# A minibinder against adenine phosphoribosyltransferase

The starting design was a 66-residue minibinder that laid its first two helices against a mostly helical surface of adenine phosphoribosyltransferase from Hyphomicrobiales. All structures and outcomes described here are predictions from a structural model, plausible but untested by experiment.

Target sequence: MNFLKKKIRAIKDYPKPGIIYQDITPLLRDQYAFSLAIDLCCEKVDVDVDLIAAIDARGFILGSGIAYKTEKGIIPIRKMNKLPYDVIAEKYSLEYGDDQIELHTDSIERGQKIVLVDDVLATGGTTEAAIKLIDRLGGQISAIIFLLELRDLNGRDKLAKHADNIHSLIEL

Starting binder sequence: QNHFKVVAAFVARNIERAEYFTKKGLEELKAFLDEYIEENIYELTDDQLKVLRGQAATLQALIDAA

In silico complex, binder last:
Amino acid sequence: MNFLKKKIRAIKDYPKPGIIYQDITPLLRDQYAFSLAIDLCCEKVDVDVDLIAAIDARGFILGSGIAYKTEKGIIPIRKMNKLPYDVIAEKYSLEYGDDQIELHTDSIERGQKIVLVDDVLATGGTTEAAIKLIDRLGGQISAIIFLLELRDLNGRDKLAKHADNIHSLIEL
Amino acid sequence: QNHFKVVAAFVARNIERAEYFTKKGLEELKAFLDEYIEENIYELTDDQLKVLRGQAATLQALIDAA
Repeated sequence: MNFLKKKIRAIKDYPKPGIIYQDITPLLRDQYAFSLAIDLCCEKVDVDVDLIAAIDARGFILGSGIAYKTEKGIIPIRKMNKLPYDVIAEKYSLEYGDDQIELHTDSIERGQKIVLVDDVLATGGTTEAAIKLIDRLGGQISAIIFLLELRDLNGRDKLAKHADNIHSLIEL
Repeated sequence: QNHFKVVAAFVARNIERAEYFTKKGLEELKAFLDEYIEENIYELTDDQLKVLRGQAATLQALIDAA
């Protein structure tokens, strides 16, 4: 969808030299682009899906819109030390070290169908960790939805080992 | 996949809300629809094109009246 793609701002050398940050805020503020992106994502949410799982922090924006439009509950998957109460955790590798994401132990009942949402698919490390958290609680992933996929980073291949139905609205 | 059902429904609901839009806002919606048609011209059926072109004509009339 070229209309949506035009709303993504590439910021060179952020946060460090050699990195290109994909800024989605021009899309988010656009009256038509944001609501169209939500509608396109909702096409991938089957009626029998129980929950939308959204990854910290930009995944919350897209995930909240999808959850509202499809009338589903939303569960946040957050970075280390952001969720109080009982959590399970999974580590994943970054270019500059490791990080961790967490999910409340009572977020999912065994057998529930989950749609997992984030804004950008890069290397797939964060999303792979999120899949493992969902699997550990007995959730079944119905689909994984991204606004933007960075194809050269091959994150899709990593995720395909764990899940079917991987969707991106924009591919760069 | 061309996403016809989603795009047609999206445009329809925004046409219903057109009284809340500026002329520029209507022009932007029509520009989106025109671009979508051009991008998908070889994948859309004749019936689908008829729907979308009807919507484009409605948007143009709203623009002209704004």

Target Y32 was the hub of the interface, surrounded by binder F10, N14, F21, E28 and L29 and hydrogen-bonded to the backbone of binder G25. On one side, binder H3, V6 and R13 covered target D39, L40 and E43. On the other, binder F32, E35, Y36 and E39 met the target's N-terminal residues.

Each mutant was made from, and compared with, the best design so far, called the reference. All substitutions were in the binder.

## The two flanks

H3L/E35T ranked lower than the starting design. Binder H3, in a loop, had touched target L40 and hydrogen-bonded to E43, while binder E35, on helix 2, had formed a salt bridge with target K6. The mutant could not be placed reliably, and losing either polar interaction might have been responsible.

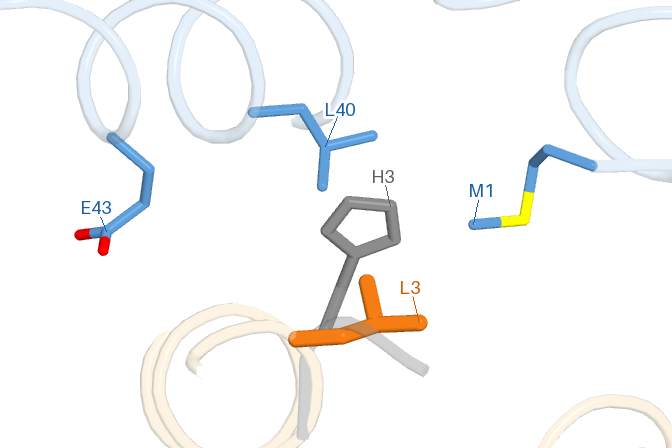
H3L near target M1, L40 and E43, with the old side chain gray, the new one orange and target residues blue. In every panel, a dashed line is a polar contact in that particular model; a bond that most other predictions lack is treated as absent in the text.

Y36F left computed binding about the same and was not kept. The tyrosine, on helix 2, had rested against target M1. Its hydroxyl seemed to matter little, although the mutant's placement was too uncertain to show whether phenylalanine made the same contact.

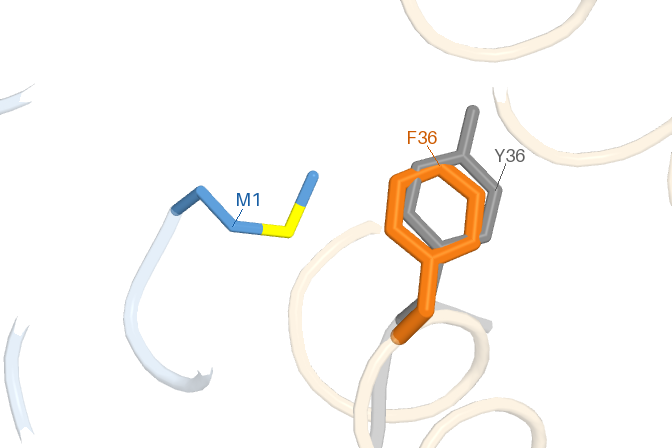
Y36F beside target M1.

With F32I, computed binding went up, and this mutant became the reference. Phenylalanine on helix 2 had contacted target F3 and L36; isoleucine kept F3 and reached target Y32 in place of L36. The smaller, branched side chain probably fitted better between the two aromatic rings.

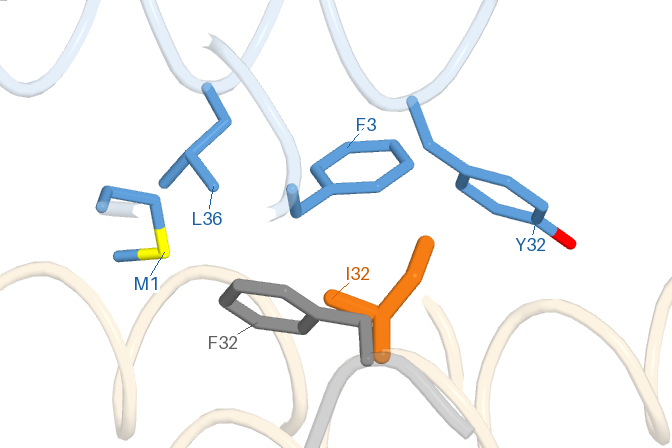
F32I among target M1, F3, Y32 and L36.

## In and around the core at target Y32

F10V/L29A scored far below the reference. Binder F10, on helix 1, had covered target Y32, S35 and L36, and binder L29 had met Y32 from helix 2. No dependable binding arrangement emerged. Shrinking both side chains plausibly removed too much hydrophobic surface, though their separate costs were unknown.

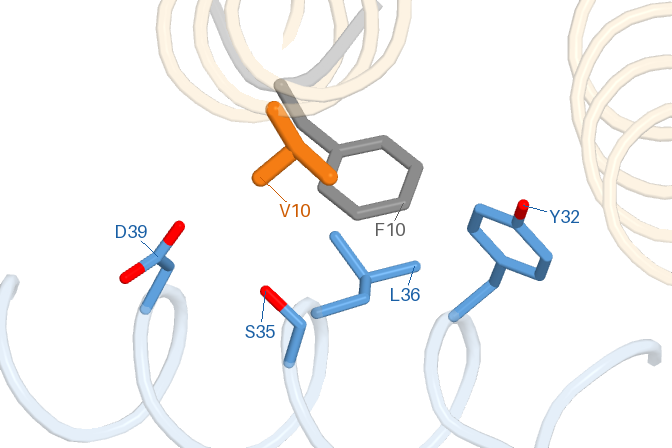
F10V with target Y32, S35, L36 and D39.

F10W/F21Y ranked higher, and both substitutions were carried forward. Tryptophan stayed against target Y32 and L36 and added a hydrogen bond to S35, which its ring NH allowed and a phenylalanine side chain could not offer. In the binder's loop, Y21 touched target Y32 as F21 had. The new bond was an attractive explanation, but neither substitution was tested alone.

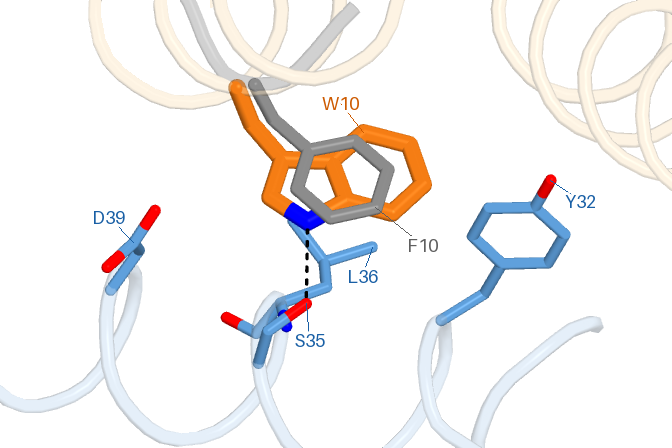
F10W with target Y32, S35, L36 and D39.

Computed binding went down sharply with R13Y/I32Y. The first substitution removed helix 1's salt bridge to target D39, and the second put a large ring where isoleucine had fitted against target F3 and Y32. Lost charge pairing or crowding could have contributed, but there was no trustworthy arrangement to inspect.

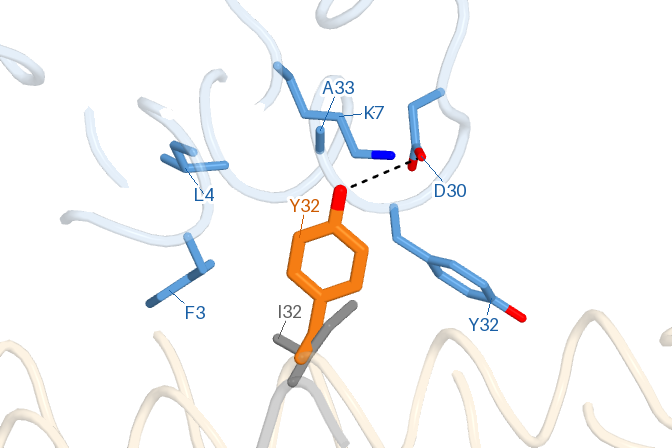
I32Y among target F3, L4, K7, D30, Y32 and A33.

K24E scored above the reference and replaced it. Neither lysine nor glutamate at this helix 2 position made a lasting contact with the target, so contacts did not explain the gain. The charge reversal might have acted through longer-range electrostatics or through the binder's own helix.

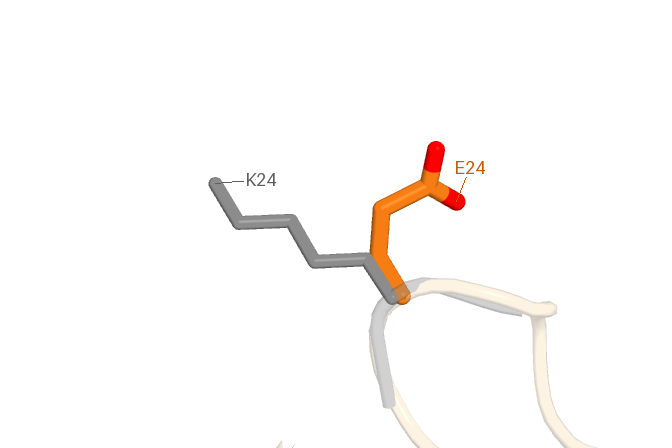
K24E, with no target residue close enough to be drawn.

Y21E/I32L ranked lower. Binder E21 traded ring contact with target Y32 for hydrogen bonds to Q31 and Y32, while binder L32 retained target F3 and Y32 and added A33. Elsewhere, binder H3 reached target M1, binder W10 bonded to the backbone of target Y32, and binder E28 paired with target K7. Gaining contacts was thus no guarantee of improvement. Drawing a charged glutamate away from water may have carried a cost, as may leucine's different shape.

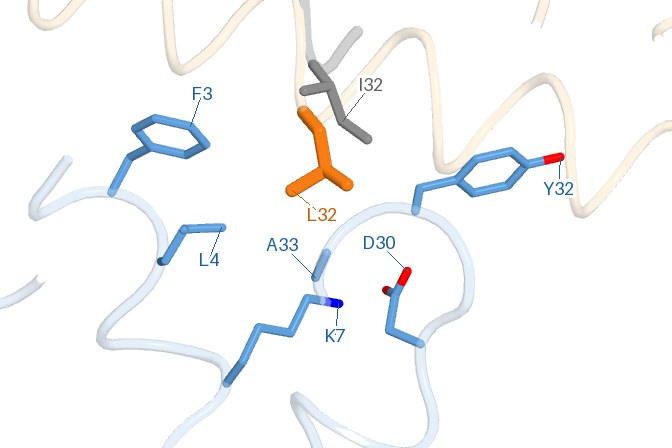
I32L among target F3, L4, K7, D30, Y32 and A33.

L29Y/I32L brought a large fall in computed binding. Both original side chains had leaned on target Y32 from helix 2, and the mutant's position on the target was uncertain. Because the previous mutant had still docked with leucine at binder position 32, the bulky tyrosine at 29 was the likelier cause, though it was not isolated.

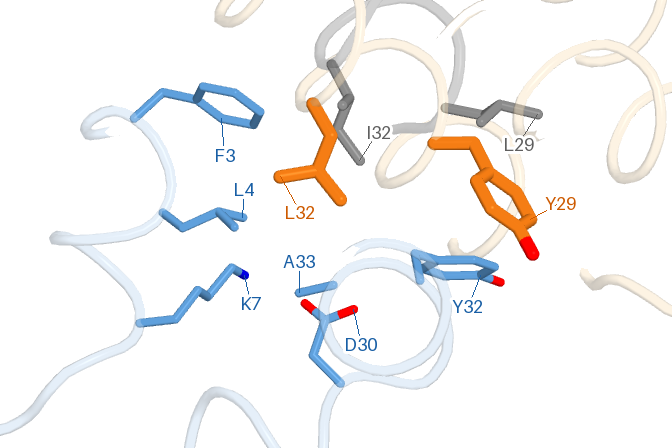
L29Y/I32L with target F3, L4, K7, D30, Y32 and A33.

## Polar contacts at the edges

H3L, now on its own, scored below the reference. Leucine could not replace histidine's hydrogen bond to target E43, and it only grazed target L40, against which the histidine ring had lain.

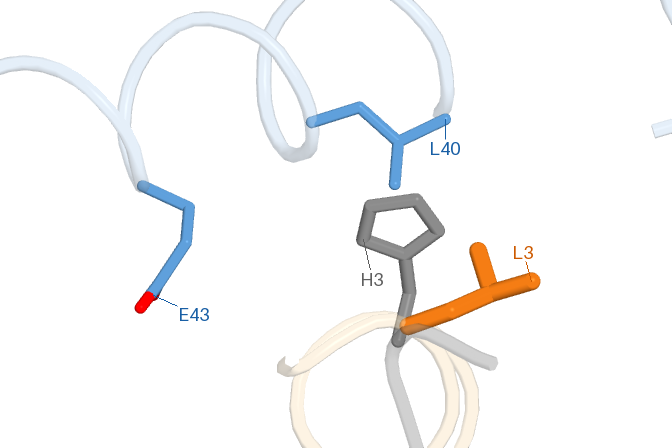
H3L beside target L40 and E43.

H3F also ranked lower. Phenylalanine preserved the contact with target L40 but lacked the bond to E43. Together, the two single mutants suggested that hydrophobic contact was not enough here, and that histidine was useful because it could also engage the neighboring carboxylate.

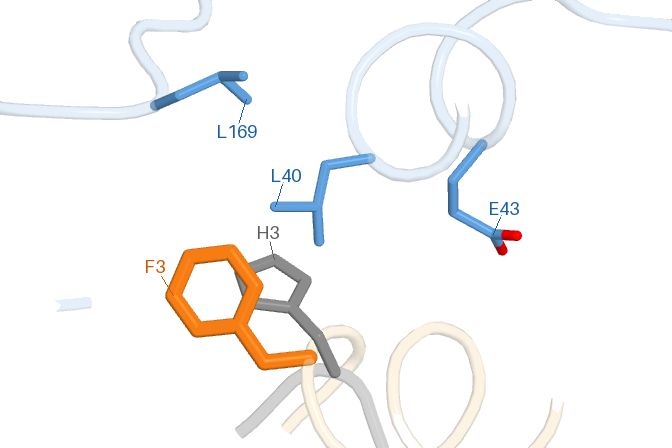
H3F with target L40, E43 and L169.

With R13H/E39A, computed binding went down. Binder R13 had paired with target D39, despite lying near the positive target K69. At the opposite edge, binder E39 had touched target N2 and hydrogen-bonded to its side chain and backbone. Neither shorter replacement held a steady contact, so the loss could have come from either end.

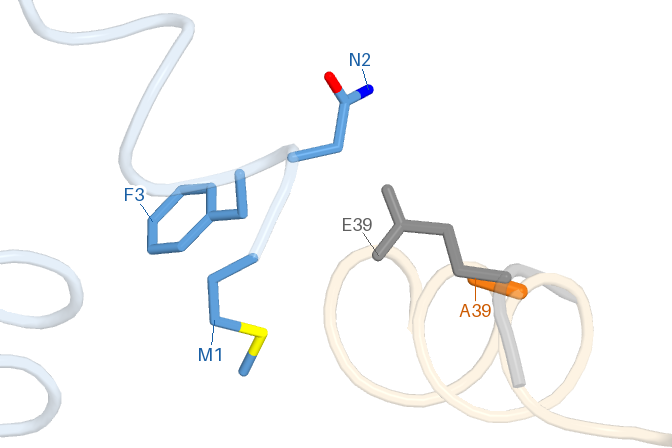
E39A near target M1, N2 and F3.

## The central helix and the target's N-terminus

W10L scored far below the reference. Leucine offered neither the broad ring that had covered target Y32 and L36 nor a hydrogen-bond donor for S35, and the binder no longer docked convincingly. As a single substitution, this was direct evidence that the predicted interface depended heavily on position 10.

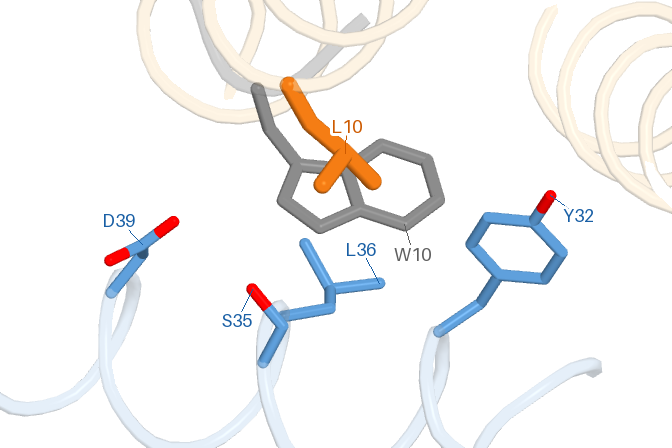
W10L with target Y32, S35, L36 and D39.

W10I/E39N ranked far lower too. It removed the tryptophan at target S35 and shortened and neutralized the side chain facing target N2, leaving the binding geometry unresolved. Given W10L, another aliphatic residue at position 10 could have been enough to explain the drop, though E39N may have added to it.

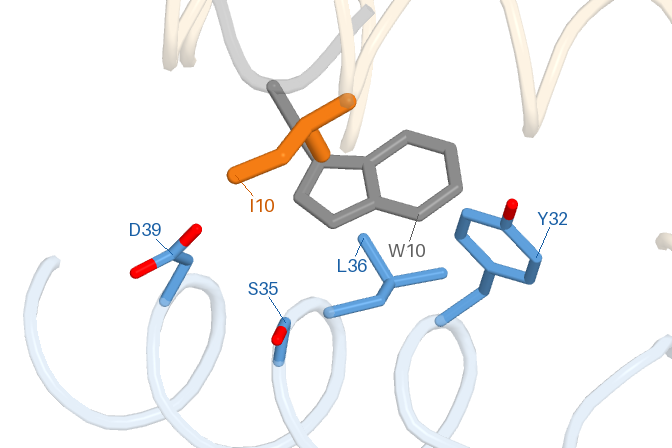
W10I with target Y32, S35, L36 and D39.

I32F, which restored the starting residue, sent computed binding down. The ring again contacted target F3 and L36, giving up isoleucine's contact with target Y32. Isoleucine had now outranked phenylalanine in two different backgrounds, supporting the idea that its shape suited this spot.

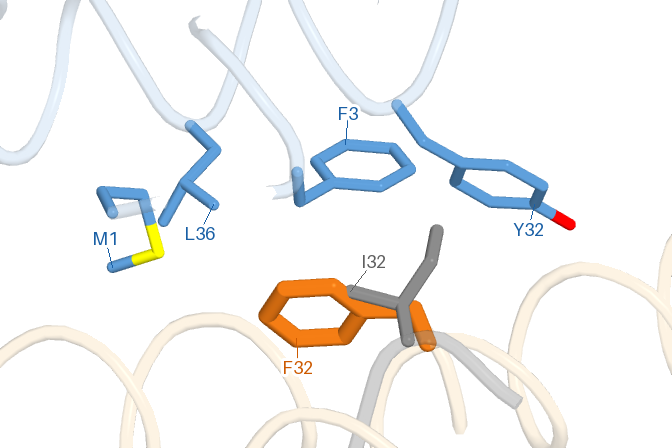
I32F among target M1, F3, Y32 and L36.

Y36M scored below the reference. Methionine lost tyrosine's contact with target M1 and only brushed target L36. Binder I41 and Y42 picked up contacts with target N2 and L40, respectively, but binder E39 lost its close fit against N2 and its bond to that residue's backbone. Since phenylalanine had been tolerated at position 36, an aromatic ring probably helped seat this end of helix 2.

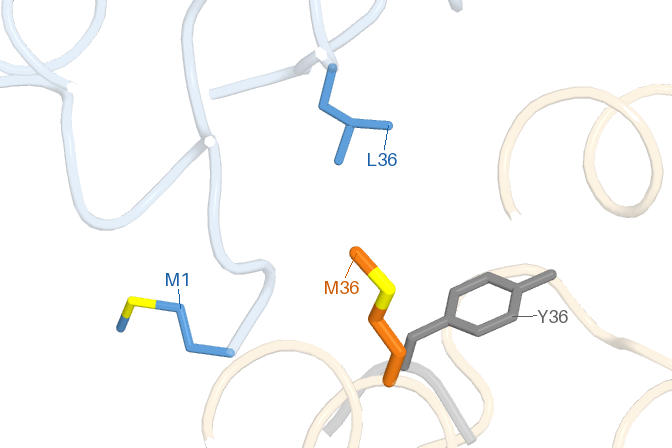
Y36M with target M1 and L36.

For W10Y/E39S, computed binding went down steeply. The replaced residues had hydrogen-bonded to target S35 and N2, and no reliable placement showed what survived. Tyrosine is aromatic and can donate a hydrogen bond, but its geometry differs from tryptophan's. Its hydroxyl may have fitted poorly where phenylalanine had been accepted, although the serine could also have been costly.

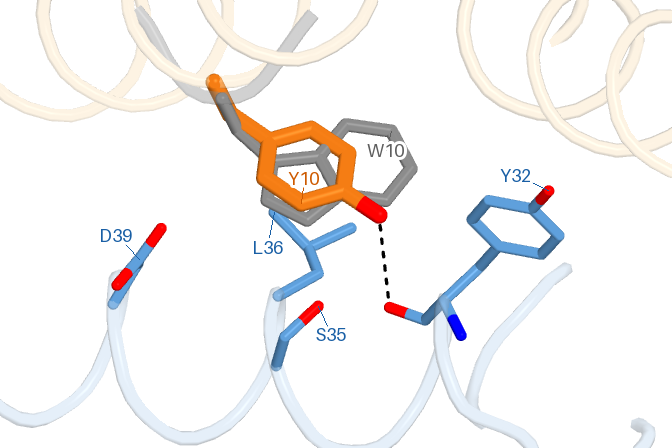
W10Y with target Y32, S35, L36 and D39.

E35F ranked far lower. It replaced the salt-bridge partner of target K6 with a bulky, uncharged ring, and the modelled complex became uncertain. Alongside the earlier mutant containing E35T, this suggested a preference for negative charge here, though the ring's bulk may have deepened the loss.

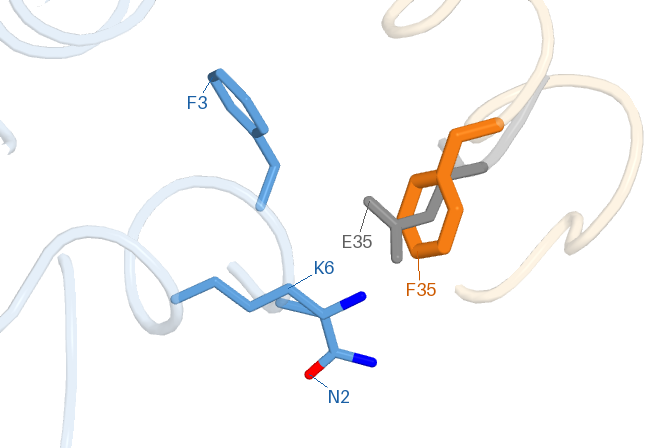
E35F near target N2, F3 and K6.

## The turn beside target Q31

Y21L/G25Q scored above the reference and was kept. Leucine in the loop made only glancing contact with target Q31 and Y32, whereas tyrosine had rested on Y32. Binder Q25 retained glycine's backbone hydrogen bond to target Y32, and binder R17 gained a hydrogen bond to target Q31. Glutamine may have steadied helix 2, being more helix-friendly than glycine, or the smaller leucine may have made room for R17. The pair did not separate these possibilities.

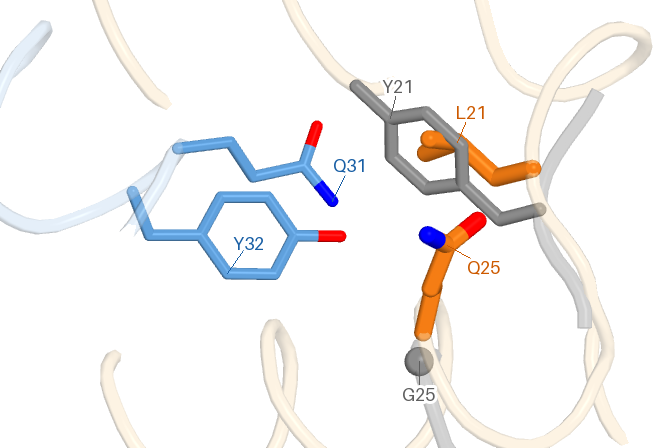
Y21L/G25Q beside target Q31 and Y32.

## What this target wants from a binder

That last mutant was the best design overall. It differed from the start by F10W/F21L/K24E/G25Q/F32I, ranked far higher than the starting design, and had a confidently predicted interface.

Final binder sequence: QNHFKVVAAWVARNIERAEYLTKEQLEELKAILDEYIEENIYELTDDQLKVLRGQAATLQALIDAA

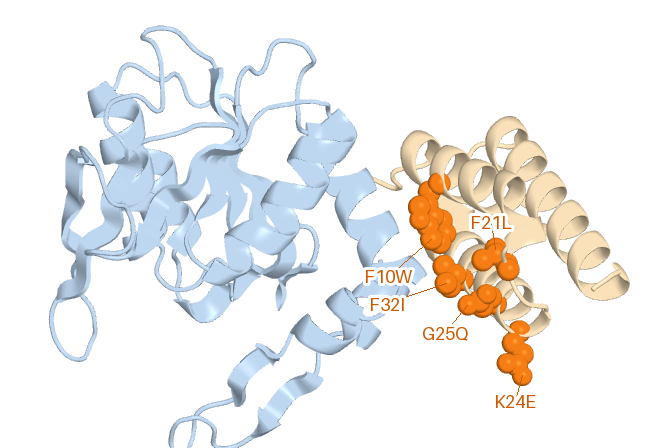
The whole final complex, with the target pale blue, the binder pale orange and side chains that differ from the start as orange spheres.

The predictions favored a closely fitted hydrophobic core around target Y32. On the binder, that meant tryptophan at 10, covering target Y32 and L36 and bonding to S35, leucine at 29, and isoleucine at 32 against target F3 and Y32. Nearby, they favored glutamate at 24, with no direct contact, and leucine at 21 together with glutamine at 25.

Around the core, the predictions favored specific partners: binder H3 for target L40 and E43, positive R13 for target D39, negative E35 for target K6, an aromatic residue at 36 for target M1, and hydrogen-bonding E39 for target N2. Support for binder R13, L29 and E39 was less direct, because each was changed only alongside another position.

The changes to avoid, by these predictions, were aliphatic residues at 10, hydrophobic replacements at 3 or 35, loss of the ring at 36, and phenylalanine at 32. Tyrosine at 10, 29 or 32 also looked risky, although each was seen only in a double mutant.